The target is an endonuclease domain-containing protein from Polymorphobacter: MRNDPTKPEAVLWSHLRASQTGYKFRRQSVIEPYIVDFFCPLVGLVVELDGATHRAEQDIRRDDDLLQKGFKVLRFGNAEVSADIDRVLDAIFVTARAMPPRFGPLPHPPAPSPEWEGGQ

The starting design was an 83-residue minibinder: NKKSKKENLSPEDRRILRTIFSILKKIDDELDKEVEKAIDMKDEEIKKGGNQDIIELLKKLIYEISKELNTVFQLMVEVSDLL

A model of the two together, with the target as the first chain:
Amino acid sequence: MRNDPTKPEAVLWSHLRASQTGYKFRRQSVIEPYIVDFFCPLVGLVVELDGATHRAEQDIRRDDDLLQKGFKVLRFGNAEVSADIDRVLDAIFVTARAMPPRFGPLPHPPAPSPEWEGGQ
Amino acid sequence: NKKSKKENLSPEDRRILRTIFSILKKIDDELDKEVEKAIDMKDEEIKKGGNQDIIELLKKLIYEISKELNTVFQLMVEVSDLL
């Protein structure tokens, strides 16, 4: 007897929160006007879980709106998460690693070059 | 205008921007902790069949904190872009 039927969202979250990859995820994030399932703010990666049936028109508009805000969307079926969580996690973190951070460790702009300005 | 940007970033301006970023980072960290707490509280109330008015208040709280997190993070990006 199962006491704790696992929702795909809860399963994915348990792995995302435990991850030691340096990409922090939040859940149930508001990116107005949307509430997204998971969000990594450092790179602007949205992760959405869908059932087997897609609402393609609404999803296309939603994804386009998010892209205009600078956010990439990855979508996974609930069955995918249940069947192979490791592949879902690999896709998420491979994607995150390929994305530029929204702010980085870039140092201060350096001081102007003295030899160029010393000519005057 | 790049010349205008350079003229607007004195050493004092850079110190102020670093301070603003530090304040924003602290706010981001605290709001992130609080939203996770609120989500956990909401999930526990739902699981135990708790008070529906409390569940709805927790949903509102989560929504508002999450909106503020995105605003704070965007400000961190804007400050970082100036530095």
């Amino acid at each position: 007897m199962r006491n704790d039927p696992t929702k795909p969202e809860a399963v994915l979250w348990s792995h995302l929160r435990a991850s030691q990859t340096g990409y922090k995820f939040r859940r149930q994030s508001v990116i107005e006007p949307y509430i997204v399932d998971f969000f990594c703010p450092l790179v602007g990666l949205v992760v959405e879980l869908d059932g087997a049936t897609h609402r393609a028109e609404q999803d296309i508009r939603r994804d386009d709106d998010l892209l205009q805000k600078g956010f990439k969307v990855l979508r996974f079926g609930n069955a995918e998460v249940s069947a192979d969580i490791d592949r879902v996690l690999d896709a998420i973190f491979v994607t995150a690693r390929a994305m530029p951070p929204r702010f980085g460790p870039l140092p201060h702009p350096p001081a102007p070059s003295p030899e160029w300005e010393g000519g005057q | 205008n790049k010349k205008s940007k350079k003229e607007n970033l004195s050493p004092e301006d850079r110190r102020i921007l670093r301070t603003i970023f530090s304040i924003l980072k602290k706010i981001d960290d605290e709001l992130d902790k609080e939203v996770e707490k609120a989500i956990d509280m909401k999930d526990e109330e739902i699981k135990k069949g708790g008070n529906q008015d409390i569940i709805e208040l927790l949903k509102k709280l989560i929504y508002e904190i999450s909106k503020e997190l995105n605003t704070v993070f965007q400000l961190m990006v804007e400050v970082s872009d100036l530095l």

The site was mostly loops. The target presented a basic patch of K24, R26 and R27, a short strand at S29 and V30, and a largely nonpolar stretch from F103 to P109. Binder helix 2 faced the basic patch with D28, D32, E36, D40 and D43, while helix 3 ran past the target's V30 toward F103. All structures and outcomes here are a model's predictions, plausible but untested by experiment. Each variant was compared with the parent sequence, meaning the best design up to that point.

For E36L+L83F, the predicted binding verdict was unfavorable. Leucine 36 still lay against target W13 but could not keep the glutamate's salt bridge to R27. Binder F83 found target L106, while several helix 3 contacts fell away. The lost charge may have outweighed the added packing.

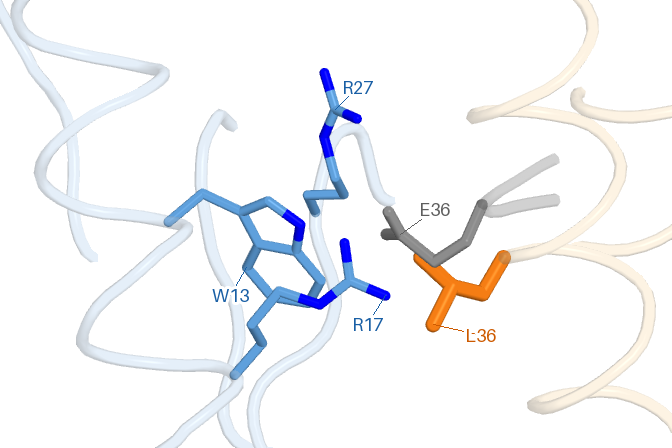
E36L beside target W13, R17 and R27, with the old side chain gray, the new one orange and target residues blue. In every panel, a dashed line is a polar contact in that particular model; the discussion ignores those that don't recur across predictions.

With D40Q+K42L, the complex was predicted to form far less readily. Binder D40 had paired with target R27, and K42 had hydrogen-bonded to target Q28. The variant could not be placed reliably, so I can only suspect that losing those interactions was responsible.

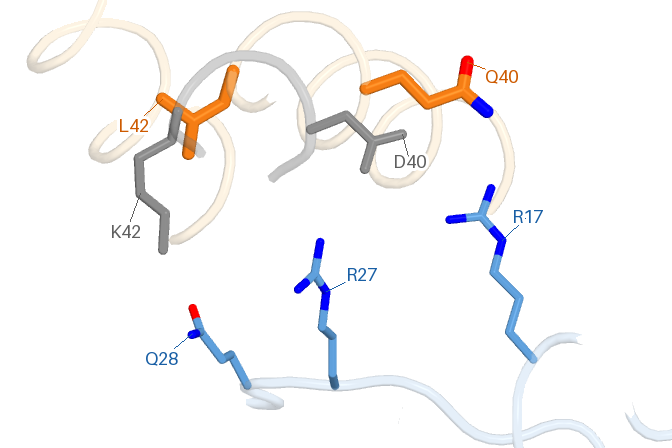
D40Q+K42L with target R17, R27 and Q28.

Carrying D32K+D43N, the binder was expected to bind far less strongly. Its D32 had bridged target K24 and R26, and its D43 had paired with target R27. Again no trustworthy pose emerged, but reversing one charge and removing another opposite a basic patch is a plausible cause.

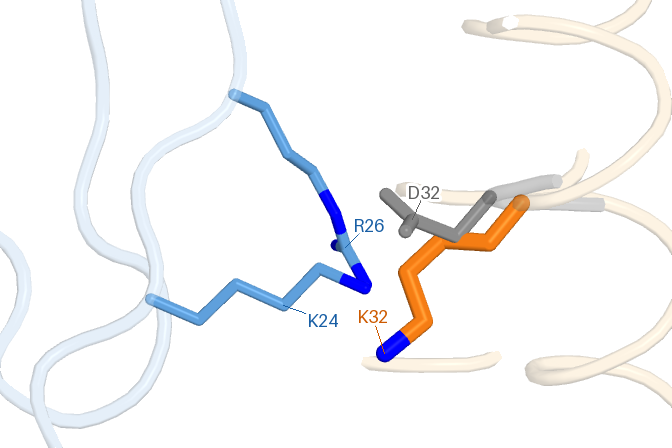
D32K near target K24 and R26, with the variant laid onto the earlier design's pose.

In a word, the prediction for S80E was worse. Glutamate rested on target F103 as serine had, but the binder shifted, separating its F73 from target L42 and breaking the hydrogen bond from its Q74 to target R102. A longer, charged side chain probably fitted poorly beside that ring.

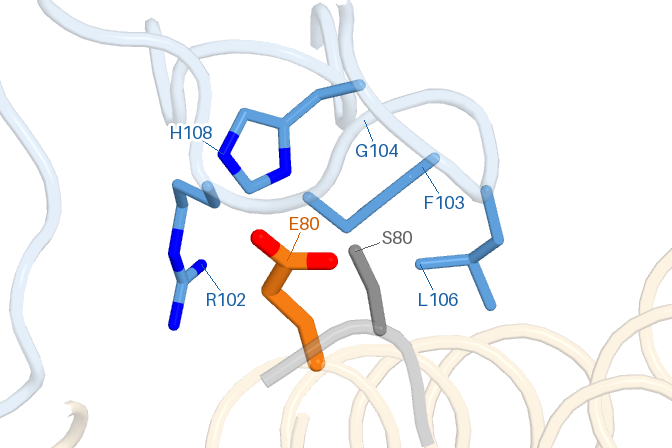
S80E among target R102, F103, G104, L106 and H108.

Taking on R18K+I39V brought a predicted loss of binding. Lysine 18 dropped the arginine's hydrogen bond to target H108. The smaller valine still touched target R27 and Q28, but binder E36 switched its salt bridge from target R27 to R17, and helix 3 lost some packing. Either mutation could have contributed.

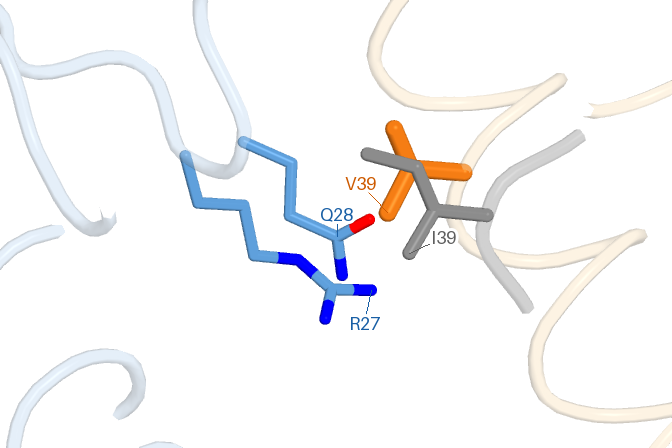
I39V with target R27 and Q28.

For Q74D+V77I, the computed verdict was favorable. Aspartate 74 only grazed target R102, where glutamine had made a hydrogen bond. Isoleucine 77, however, reached target F103 as well as R102, and binder S80 gained a hydrogen bond to the backbone of target G104. Fuller packing may explain the gain, though the mutations came together. Both entered the parent sequence.

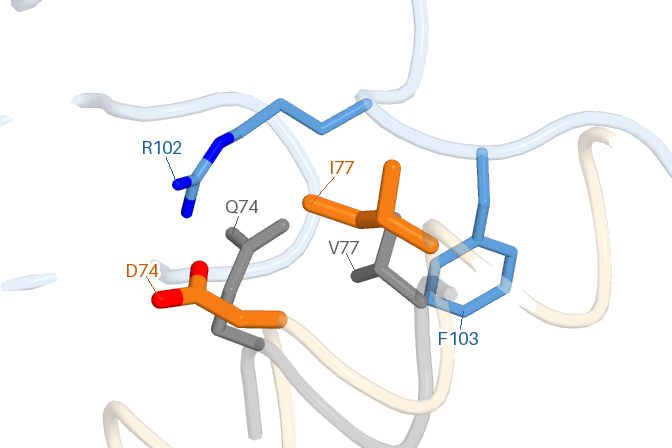
Q74D+V77I with target R102 and F103.

After K33R+N70Y+S80A, the complex was expected to form much less readily. Position 33 had no lasting contact before or after. Tyrosine 70 exchanged a hydrogen bond to the target's V30 backbone for packing against target I31 and F71, and alanine 80 kept target F103 but lost the bond to G104. Nonpolar contact apparently did not replace those backbone bonds.

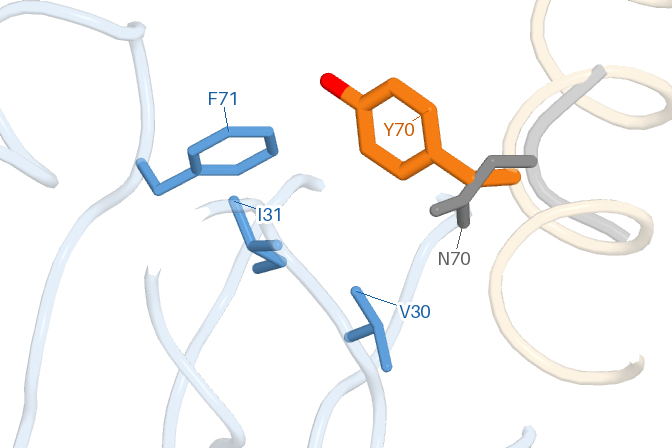
N70Y with target V30, I31 and F71.

Mutated to I39Q+L69R, the binder was predicted to hold the target less strongly. Glutamine 39 bonded to the backbone of target R27 but gave up the packing on Q28, which also lost its bond to binder K42. Arginine 69 put a positive charge where leucine had lain against target R26, possibly adding repulsion.

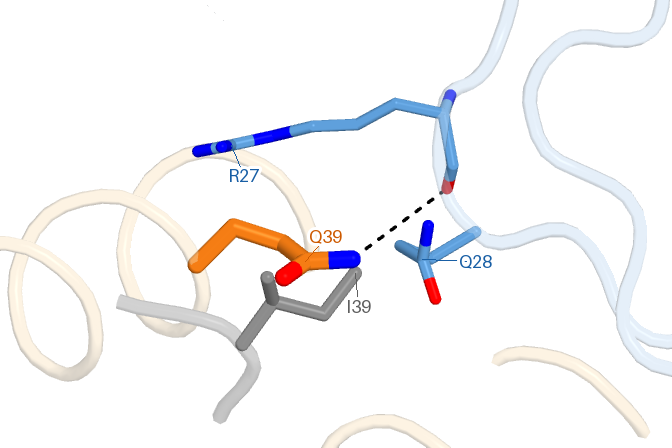
I39Q beside target R27 and Q28.

I would sum up the modelled effect of D74L+M76F as far worse. Leucine 74 lost the aspartate's faint contact with target R102, and phenylalanine 76 sat on target F103 as methionine had. Binder S66 lost its bond to the target's V30 backbone and binder F73 left target L42, so added bulk may have disturbed the seating of helix 3.

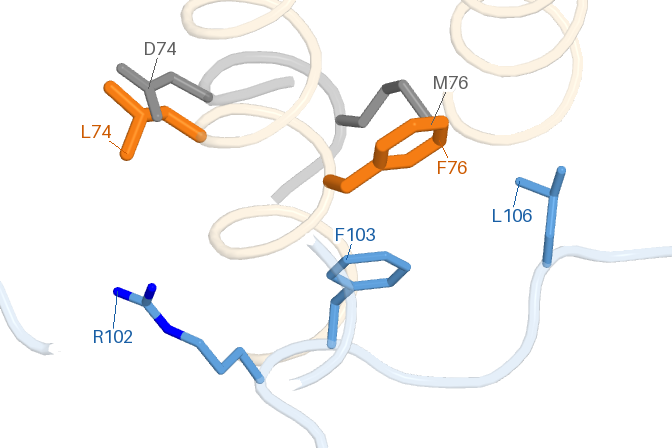
D74L+M76F with target R102, F103 and L106.

The computed result of T19I+D28E+S66D was a loss of binding. Position 19 stayed out of contact. Aspartate 66 added a salt bridge to target R26 and a hydrogen bond to S29, yet binder positions 28 and 32 both lost their bridges to that arginine. The new acid may have drawn it away from its existing partners.

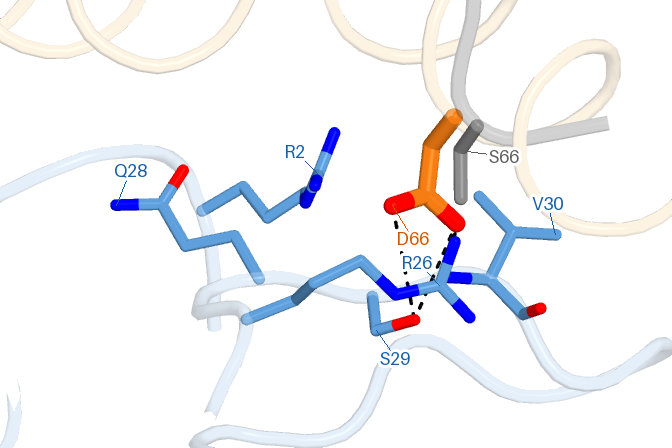
S66D among target R2, R26, Q28, S29 and V30.

The predicted verdict on E36N+L69K+S80N was neutral, and the parent sequence stood. Asparagine 36 replaced the salt bridge to target R27 with hydrogen bonding, lysine 69 made a backbone hydrogen bond with target R26 despite their like charges, and asparagine 80 lost the bond to target G104. Binder N70 also bonded to target R26, while binder D32 and D43 lost their bridges to target R26 and R27 respectively. Gains and losses seemingly cancelled.

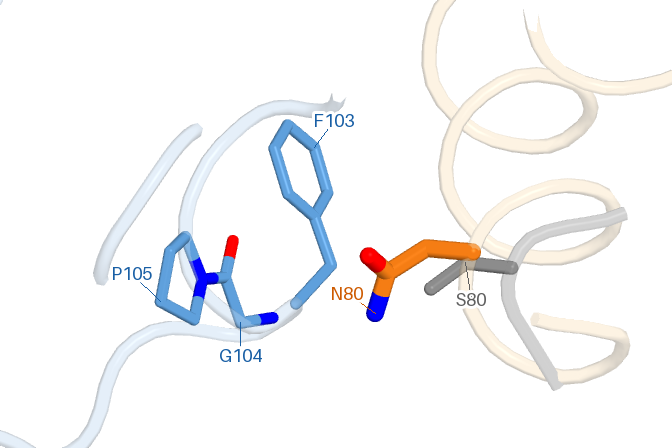
S80N with target F103, G104 and P105.

With D28L+Y63M, the modelled complex formed far less readily. Leucine 28 abandoned the salt bridge to target R26. Methionine 63 still covered target V30 but lacked the tyrosine's hydrogen bond to E32. Each mutation removed a polar interaction, and their costs could not be separated.

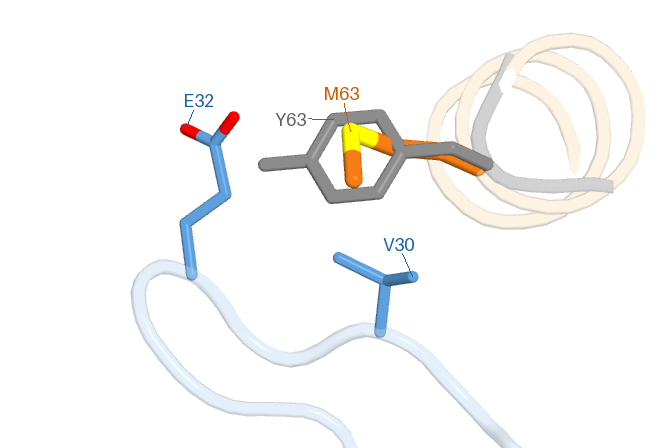
Y63M with target V30 and E32.

Given F73D alone, the binder was predicted to bind more strongly. Phenylalanine had nestled among target P41, L42, R102 and F103, whereas aspartate formed a salt bridge to target R26. Pairing with that arginine was apparently worth more than the ring's packing, even at a spot that looked hydrophobic. D73 joined the parent sequence.

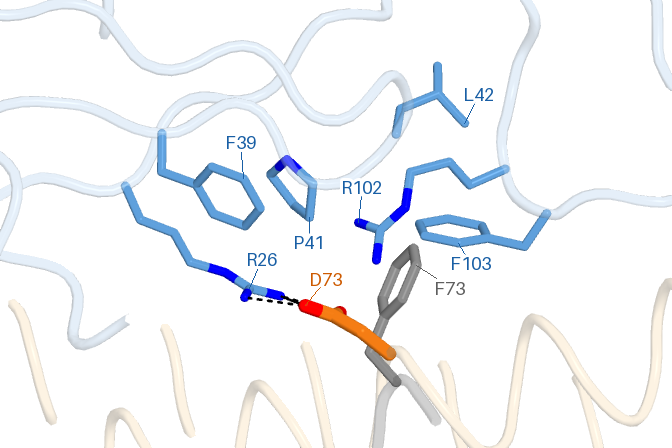
F73D among target R26, P41, L42, R102 and F103.

My word for the prediction on F21Y+D28E+L83F would be better. Tyrosine 21 kept the ring against target F103 and G104, adding contact with L106 and a hydrogen bond to the G104 backbone. Glutamate 28 retained the bridge to target R26 this time. Phenylalanine 83 lay on target L106 and P107, where leucine had made no stable contact, and binder R18 bonded to the P107 backbone. All three were carried forward. D28E and L83F had each appeared in a losing variant, so accompanying mutations and background evidently mattered.

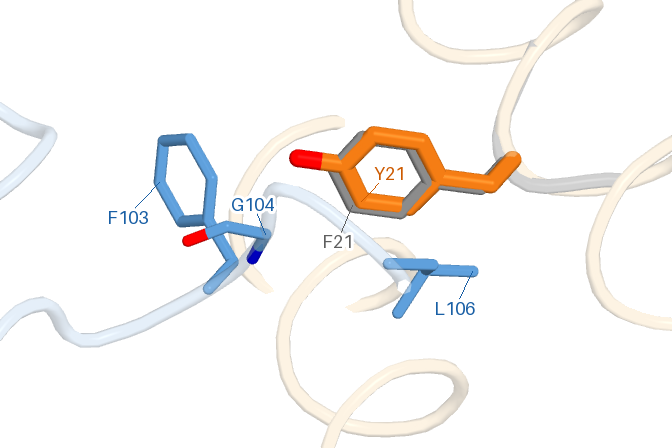
F21Y with target F103, G104 and L106, the old binder laid onto the new pose.

Adopting I46A+K59E gave essentially no change in predicted binding, and the pair was not kept. Isoleucine 46 had leaned on target D4, while alanine only brushed N3. Position 59 stayed clear of the target either way. This edge of the interface seemed to contribute little.

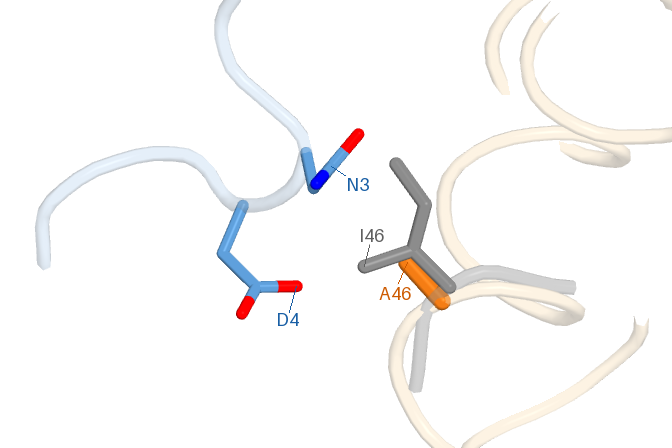
I46A near target N3 and D4.

On F83W, the modelled verdict was neutral. Tryptophan covered target L106 and P107 as phenylalanine had, and binder R18 gained a bond to the L106 backbone. The smaller ring apparently sufficed, and it stayed.

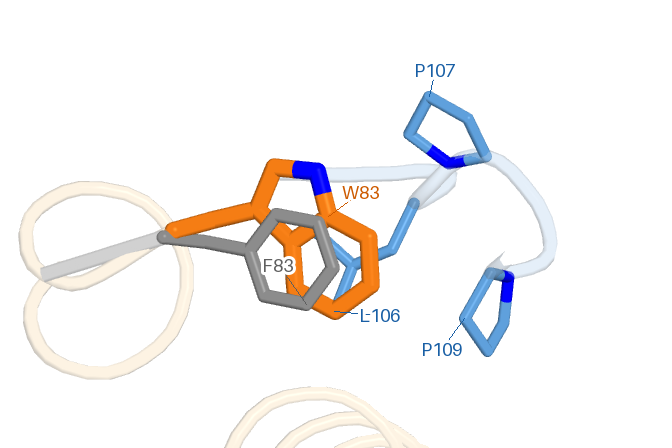
F83W with target L106, P107 and P109.

After R18K+I77V, the complex was expected to form about as readily as before. Lysine 18 settled on target L106 instead of P107, H108 and P109. Valine 77 lost target F103 and binder S80 lost its bond to target G104, but binder D74 gained a salt bridge to target R102, perhaps compensating. Neither mutation was kept.

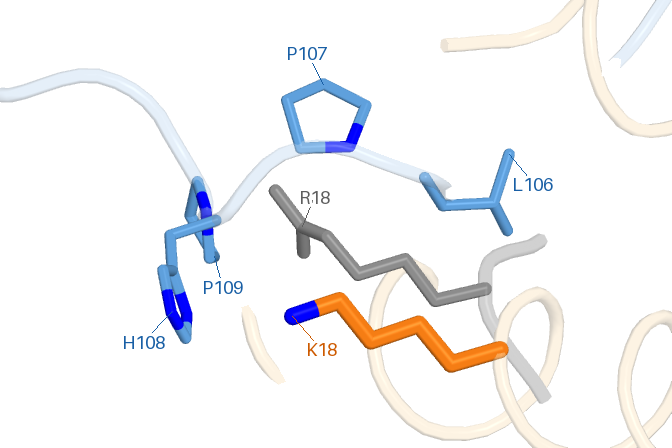
R18K with target L106, P107, H108 and P109.

The best design overall carried F21Y+D28E+F73D+Q74D+V77I+L83F and was predicted to bind far better than the start, with a confidently modelled interface: NKKSKKENLSPEDRRILRTIYSILKKIEDELDKEVEKAIDMKDEEIKKGGNQDIIELLKKLIYEISKELNTVDDLMIEVSDLF

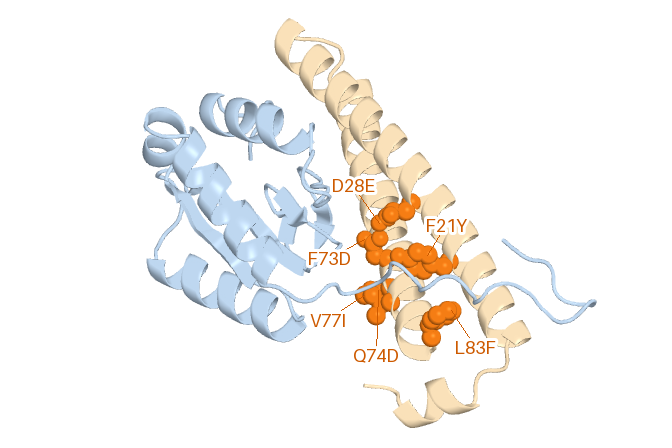
The final complex, with the target pale blue, the binder pale orange and side chains that differ from the start as orange spheres.

The predictions favored, above all, an acidic face against the target's basic patch: binder E28, D32 and D73 around target R26, with D32 also reaching target K24, and binder E36, D40 and D43 around target R27. Placement seemed to matter, since variants with an acid at binder position 66 or 80 fared worse. Binder I39 and L69 supplied nonpolar packing against those arginines. Along the target's strand, the preferred design had binder S66 and N70 hydrogen-bonding to the V30 backbone and binder Y63 bonding to target E32.

Against the target's F103 to P109 loop, the predictions favored aromatic rings at binder positions 21 and 83, nonpolar M76 and I77, and hydroxyls at 21 and 80 that could reach the target's G104 backbone. Binder positions 46 and 59 looked tolerant. Although most of the evidence came from combined mutations, the predictions argued against replacing interface acids with hydrophobic or basic residues, and against putting bulky rings at binder positions 70 and 76.